# Reading a nanobody interface, swap by swap

A histidine projects from a helix of a bacterial polymerase nucleotidyl transferase domain-containing protein, with phenylalanines on one side and acidic residues on the other. This protein is the target, and the binder is a nanobody.

Target sequence: MRKKVMNIKEFKKIAIPACEKFKVKRLDVFGSLARGETNSKSDVDLLVEFNDPPHELSKRFFGLLHYLEDSLETRIDLLTSSNLKNPYFREKALRERQTVYER

Starting binder: EVQLVESGGGVVQPGGSLRLSCAASGFTSSDYKLYWYRQAAGIERELIAAINSRGLKLYVDSVKGRFTISRDNSENTMYLQMNSLRAEDTGLYYCATRIVRRWVPTKEYWGQGTLVTVSS

All structures and binding effects here are computed, not measured. Numbering runs sequentially along each chain, without an antibody scheme. Each design is compared with the template, the best binder so far.

Initially, binder L47, A50 and L58 surround target F62, while binder Y35 and R98 meet the histidine, H66. The binding loops CDR1, CDR2 and CDR3 all contribute.

## 1. L58N

What does L58N do in CDR2?

Prediction: The modelled interface is essentially unchanged. Asparagine lies against target F61 and F62 as leucine does, suggesting that this position tolerates polarity. The template stays.

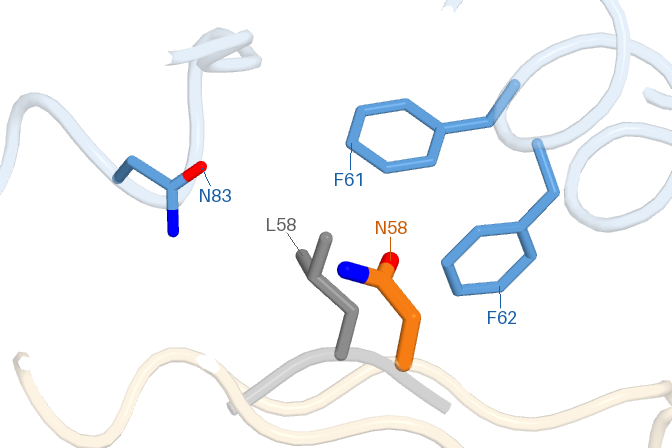
L58N, with the old side chain gray, the new one orange, and target F61, F62 and N83 blue. In every panel, a dashed line is a polar contact in that particular model; a bond that most other predictions lack is treated as absent in the text.

## 2. Y35H, A50I, R54N

How does Y35H in CDR1 fare with A50I and R54N in CDR2?

Prediction: The modelled interface deteriorates, and the binder cannot be placed reliably. In the template, Y35 hydrogen-bonds to target H66, A50 touches target F62, and R54 has no steady partner. Lost bonding or crowding could be responsible.

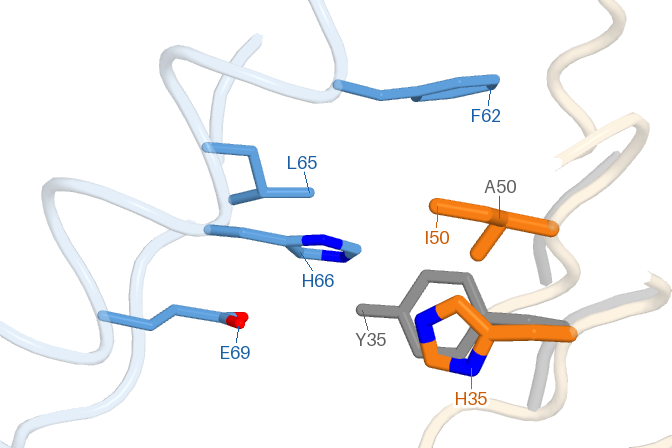
Y35H and A50I beside target F62, L65, H66 and E69.

## 3. N52S, L58N, P105G

What if L58N comes with N52S in CDR2 and P105G in CDR3?

Prediction: The modelled interface improves, making this the template. Binder N58 keeps the phenylalanine contacts, S52 now grazes target D77, and position 105 still only brushes target E73.

More changes elsewhere: binder R54 gains a salt bridge to target D45, L56 meets target L79, and the K57 backbone hydrogen-bonds to target N83. CDR2 may be settling differently, but no single swap can be credited.

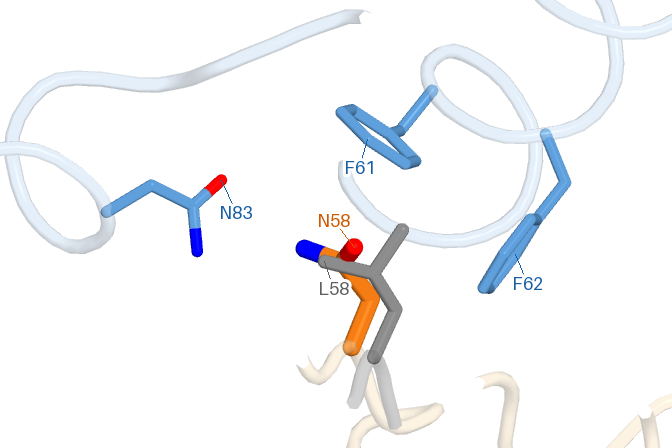
L58N near target F61, F62 and N83.

## 4. K33L, R98K, R101K

What follows from K33L in CDR1 plus R98K and R101K in CDR3?

Prediction: The swaps are predicted to destabilize the complex greatly, leaving its geometry uncertain. Template K33 lies along target L65, pairs with E69 and hydrogen-bonds to the I76 backbone. Binder R98 forms salt bridges with target E69 and D70, whereas R101 only skims target E73. Disturbed charge pairing is a plausible cause.

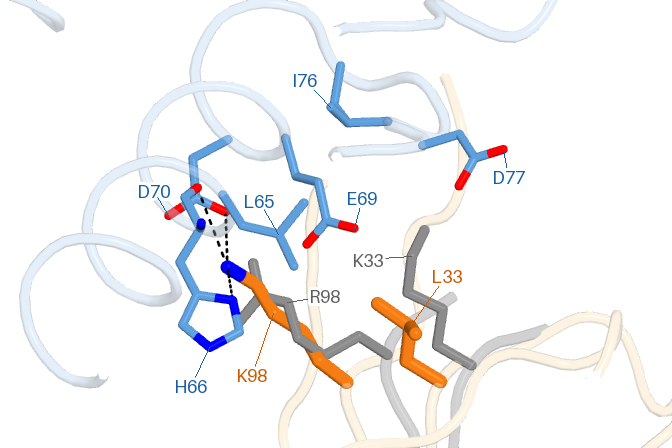
R98K and K33L with target L65, H66, E69, D70, I76 and D77.

## 5. K33S

What does K33S do alone?

Prediction: It is predicted to weaken binding. Serine scarcely reaches target L65 and loses the bonds to E69 and I76. The position seems to favor a long, positive side chain that can reach a target acid.

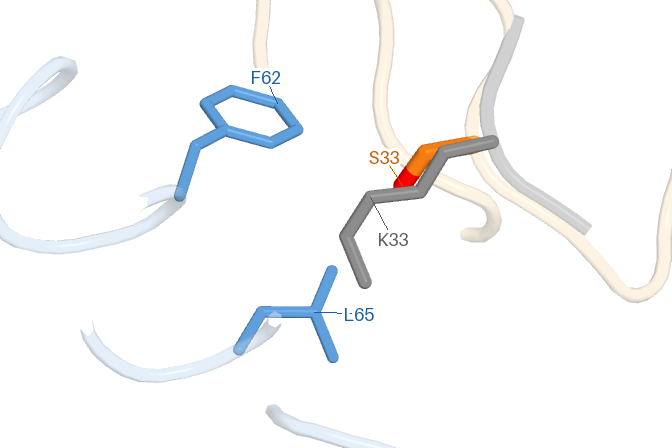
K33S near target F62 and L65, with the old binder laid onto the new pose.

## 6. K57P

How does CDR2 respond to K57P?

Prediction: Modelled binding holds about level, so the template stays. The backbone hydrogen bond to target N83 survives with proline, suggesting that the lysine side chain adds little.

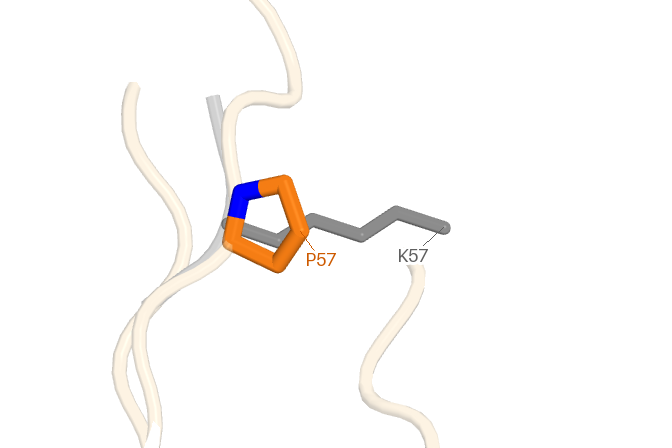
K57P, with no target residue close enough to draw.

## 7. D31Y, K33R, R98H

What happens when D31Y and K33R in CDR1 accompany R98H?

Prediction: The modelled interface deteriorates sharply, with no trustworthy placement. Template D31 pairs with target R75, and K33 and R98 pair with the target helix's acids. Every swap alters a salt-bridging residue, so the cause remains ambiguous.

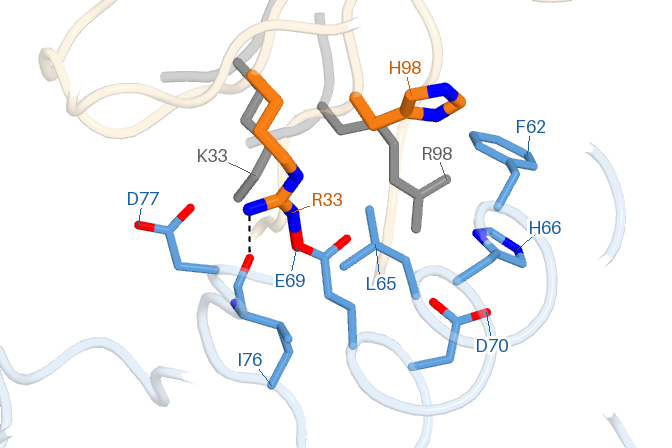
K33R and R98H among target F62, L65, H66, E69, D70, I76 and D77.

## 8. R98H

And R98H by itself?

Prediction: This swap is predicted to weaken binding greatly, and the new contacts are uncertain. Shorter and mostly uncharged, histidine probably cannot reproduce arginine's reach across target H66 to E69 and D70. It could account for design 7's outcome.

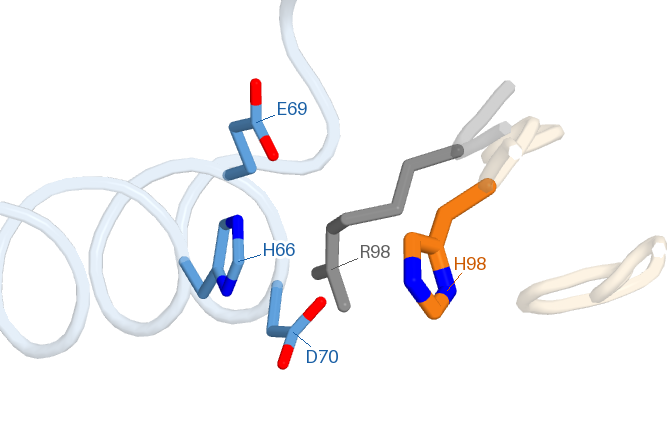
R98H laid onto the earlier design's pose, beside target H66, E69 and D70.

## 9. D31Q, Y35W, Y59S

How do D31Q and Y35W combine with Y59S in CDR2?

Prediction: They are predicted to destabilize the complex severely, and no dependable arrangement emerges. Template D31 pairs with target R75, Y35 bonds to target H66, and Y59 grazes target S58. Tryptophan's bulk and lack of a hydroxyl may matter, though its effect is not isolated.

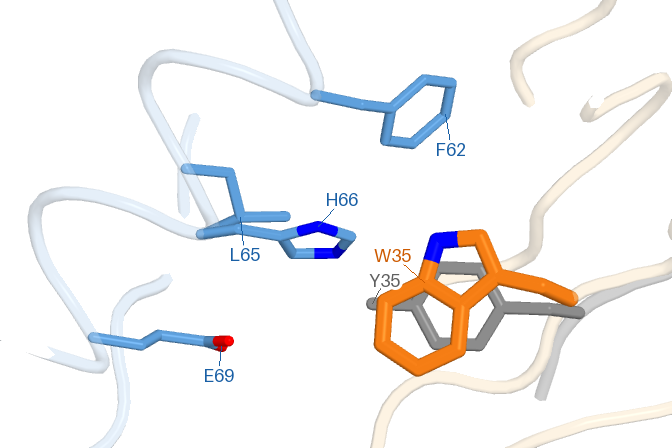
Y35W beside target F62, L65, H66 and E69.

## 10. D31Q, S52N, W103G

What about D31Q with S52N and, in CDR3, W103G?

Prediction: The combination is predicted to strengthen binding and becomes the template. Binder Q31 trades the salt bridge with target R75 for a backbone hydrogen bond. The restored N52, longer than serine, hydrogen-bonds to target D77. Position 103 leaves target K3 and bonds through its backbone to target E73, perhaps helped by glycine's flexibility. The gain belongs to the set.

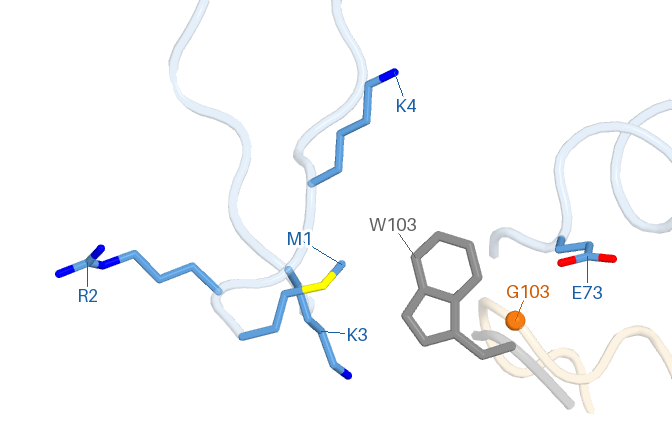
W103G with target M1, R2, K3, K4 and E73.

## 11. R98Y

What is the effect of R98Y?

Prediction: The modelled interface deteriorates greatly, leaving the binder's position unresolved. Tyrosine could in principle rest on target H66, but its lack of charge likely leaves E69 and D70 poorly matched.

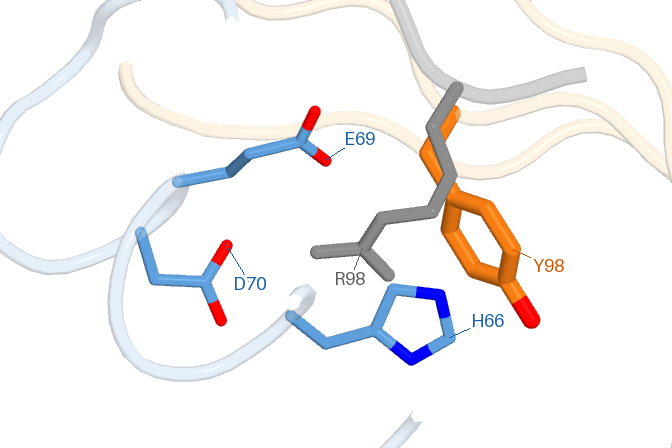
R98Y near target H66, E69 and D70.

## 12. L56I

Does L56I in CDR2 make a difference?

Prediction: It is predicted to stabilize the complex and is carried forward. Both isomers nestle against target L79 and N83, so the contacts do not explain the gain. Branching nearer the backbone might steady the local shape.

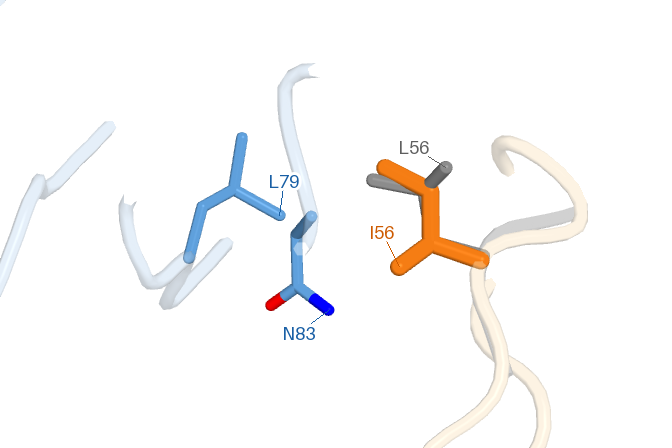
L56I against target L79 and N83.

## 13. K33T, K57E, T106P

How do K33T, K57E and the CDR3 swap T106P fare together?

Prediction: They are predicted to weaken binding. Binder T33 loses lysine's contacts, while position 57 remains marginal to target N83. Binder P106 leans on target E69 and D70 but lacks threonine's hydrogen bond to D70. The loss at 33 echoes design 5, though the other swaps may contribute.

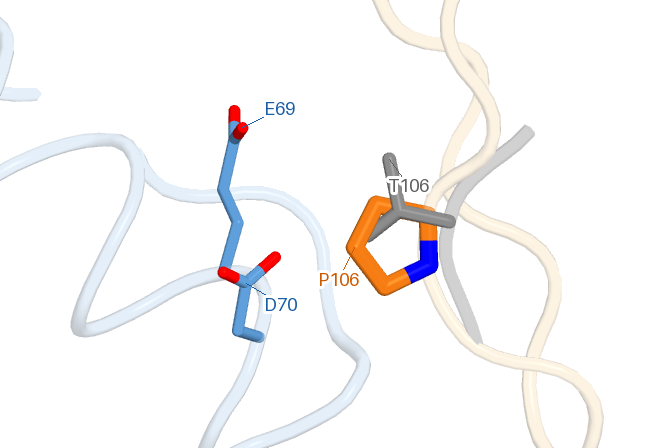
T106P beside target E69 and D70.

## 14. K57P

What does K57P do on the present template?

Prediction: The modelled interface improves, and proline is kept. Either residue only brushes target N83. Elsewhere, binder Q31 gains a hydrogen bond to target R75, while Y59 loses its backbone bond to target S58. The contacts offer no clear explanation, but the contrast with design 6 suggests that proline's rigidity helps only in some surroundings.

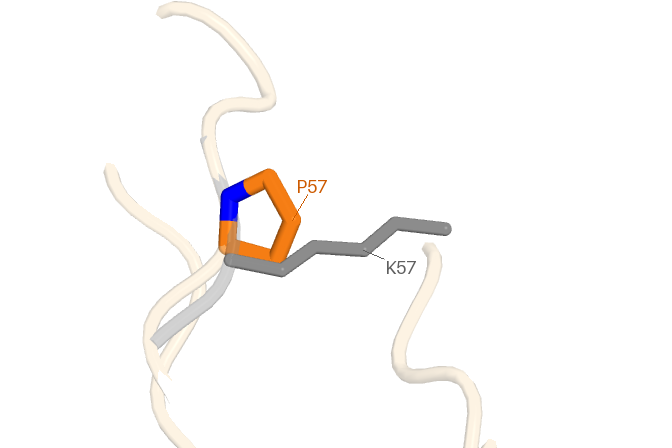
K57P, with no target residue within drawing range.

## 15. R101N

How does R101N affect the complex?

Prediction: Expected binding hardly moves, and the template stays. Both side chains merely skim target E73, so this CDR3 charge appears dispensable.

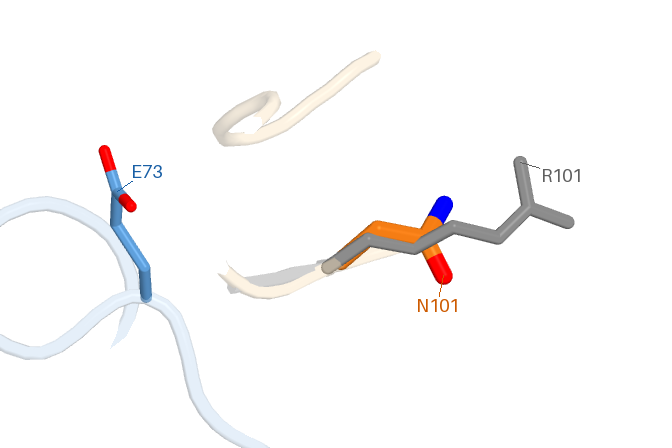
R101N near target E73.

## 16. R98F

What comes of R98F?

Prediction: It is predicted to destabilize the complex greatly. Phenylalanine still rests on target H66, but the salt bridges to E69 and D70 disappear, as does binder Y35's hydrogen bond to H66. Together with histidine and tyrosine, this suggests that a ring cannot replace the charge.

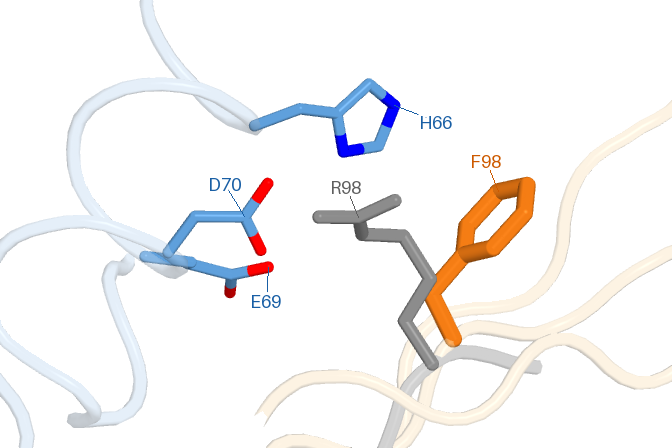
R98F beside target H66, E69 and D70.

## 17. K33R

What does K33R do alone?

Prediction: The modelled interface is about as good, so the template keeps lysine. Arginine stays against target L65 and exchanges the E69 and I76 bonds for a salt bridge to target D77. Length and charge seem to matter more than which acid is reached.

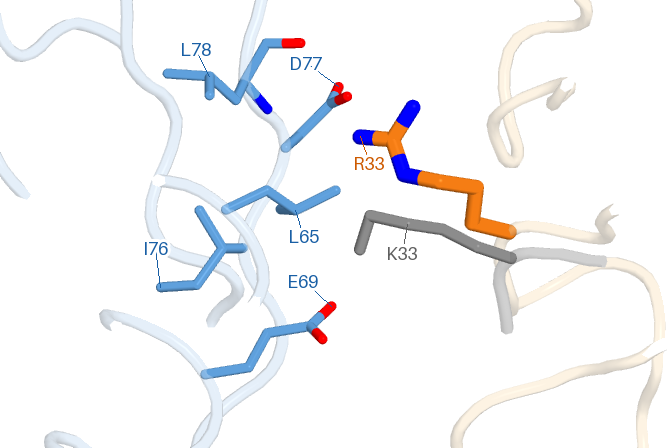
K33R with target L65, E69, I76, D77 and L78.

## 18. V104Y

How does CDR3 respond to V104Y?

Prediction: Computed binding is much the same, and the template stands. Like valine, tyrosine scarcely meets target E73, so the extra bulk apparently finds nothing to engage.

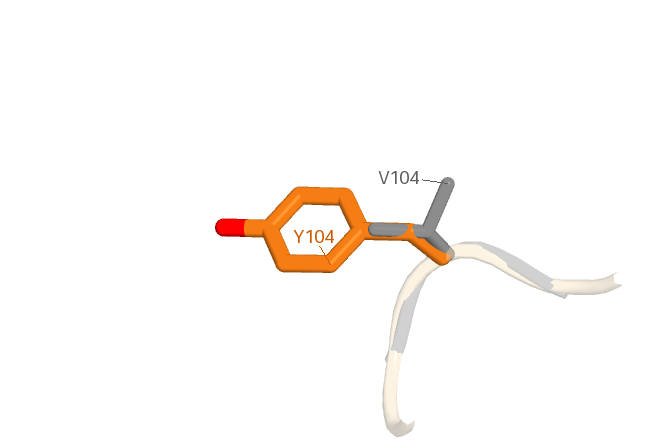
V104Y, with no target residue near enough to show.

## What this target wants

Design 14 is the best overall, with far stronger predicted binding than the start. It carries D31Q, L56I, K57P, L58N, W103G and P105G.

Final binder: EVQLVESGGGVVQPGGSLRLSCAASGFTSSQYKLYWYRQAAGIERELIAAINSRGIPNYVDSVKGRFTISRDNSENTMYLQMNSLRAEDTGLYYCATRIVRRGVGTKEYWGQGTLVTVSS

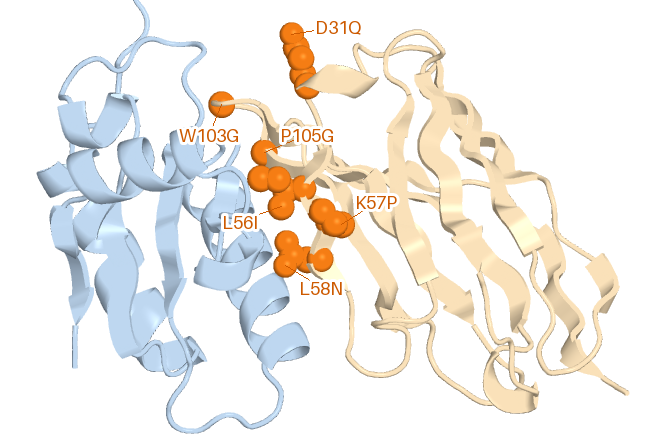
The whole final complex, with the target pale blue, the binder pale orange, and side chains that differ from the start as orange spheres.

Most clearly, the predictions favor long, positive side chains facing the target's acids: arginine at binder 98 for E69 and D70, and lysine or arginine at 33.

The favored model also covers target F62 with binder Y35, L47, A50 and N58, with Y35 hydrogen-bonding to target H66, and sets isoleucine at 56 against target L79. Around these, binder N52 and R54 engage target D77, R54 also reaches target D45, and Q31, G103 and T106 bond to target R75, E73 and D70, respectively. These polar contributions are not individually isolated. Proline at 57 is favored in this setting, while 101 and 104 tolerate the swaps tried.

The predictions argue against rings at binder 98 and short, neutral residues at 33. They also suggest caution in replacing Y35, although that evidence comes only from combined swaps.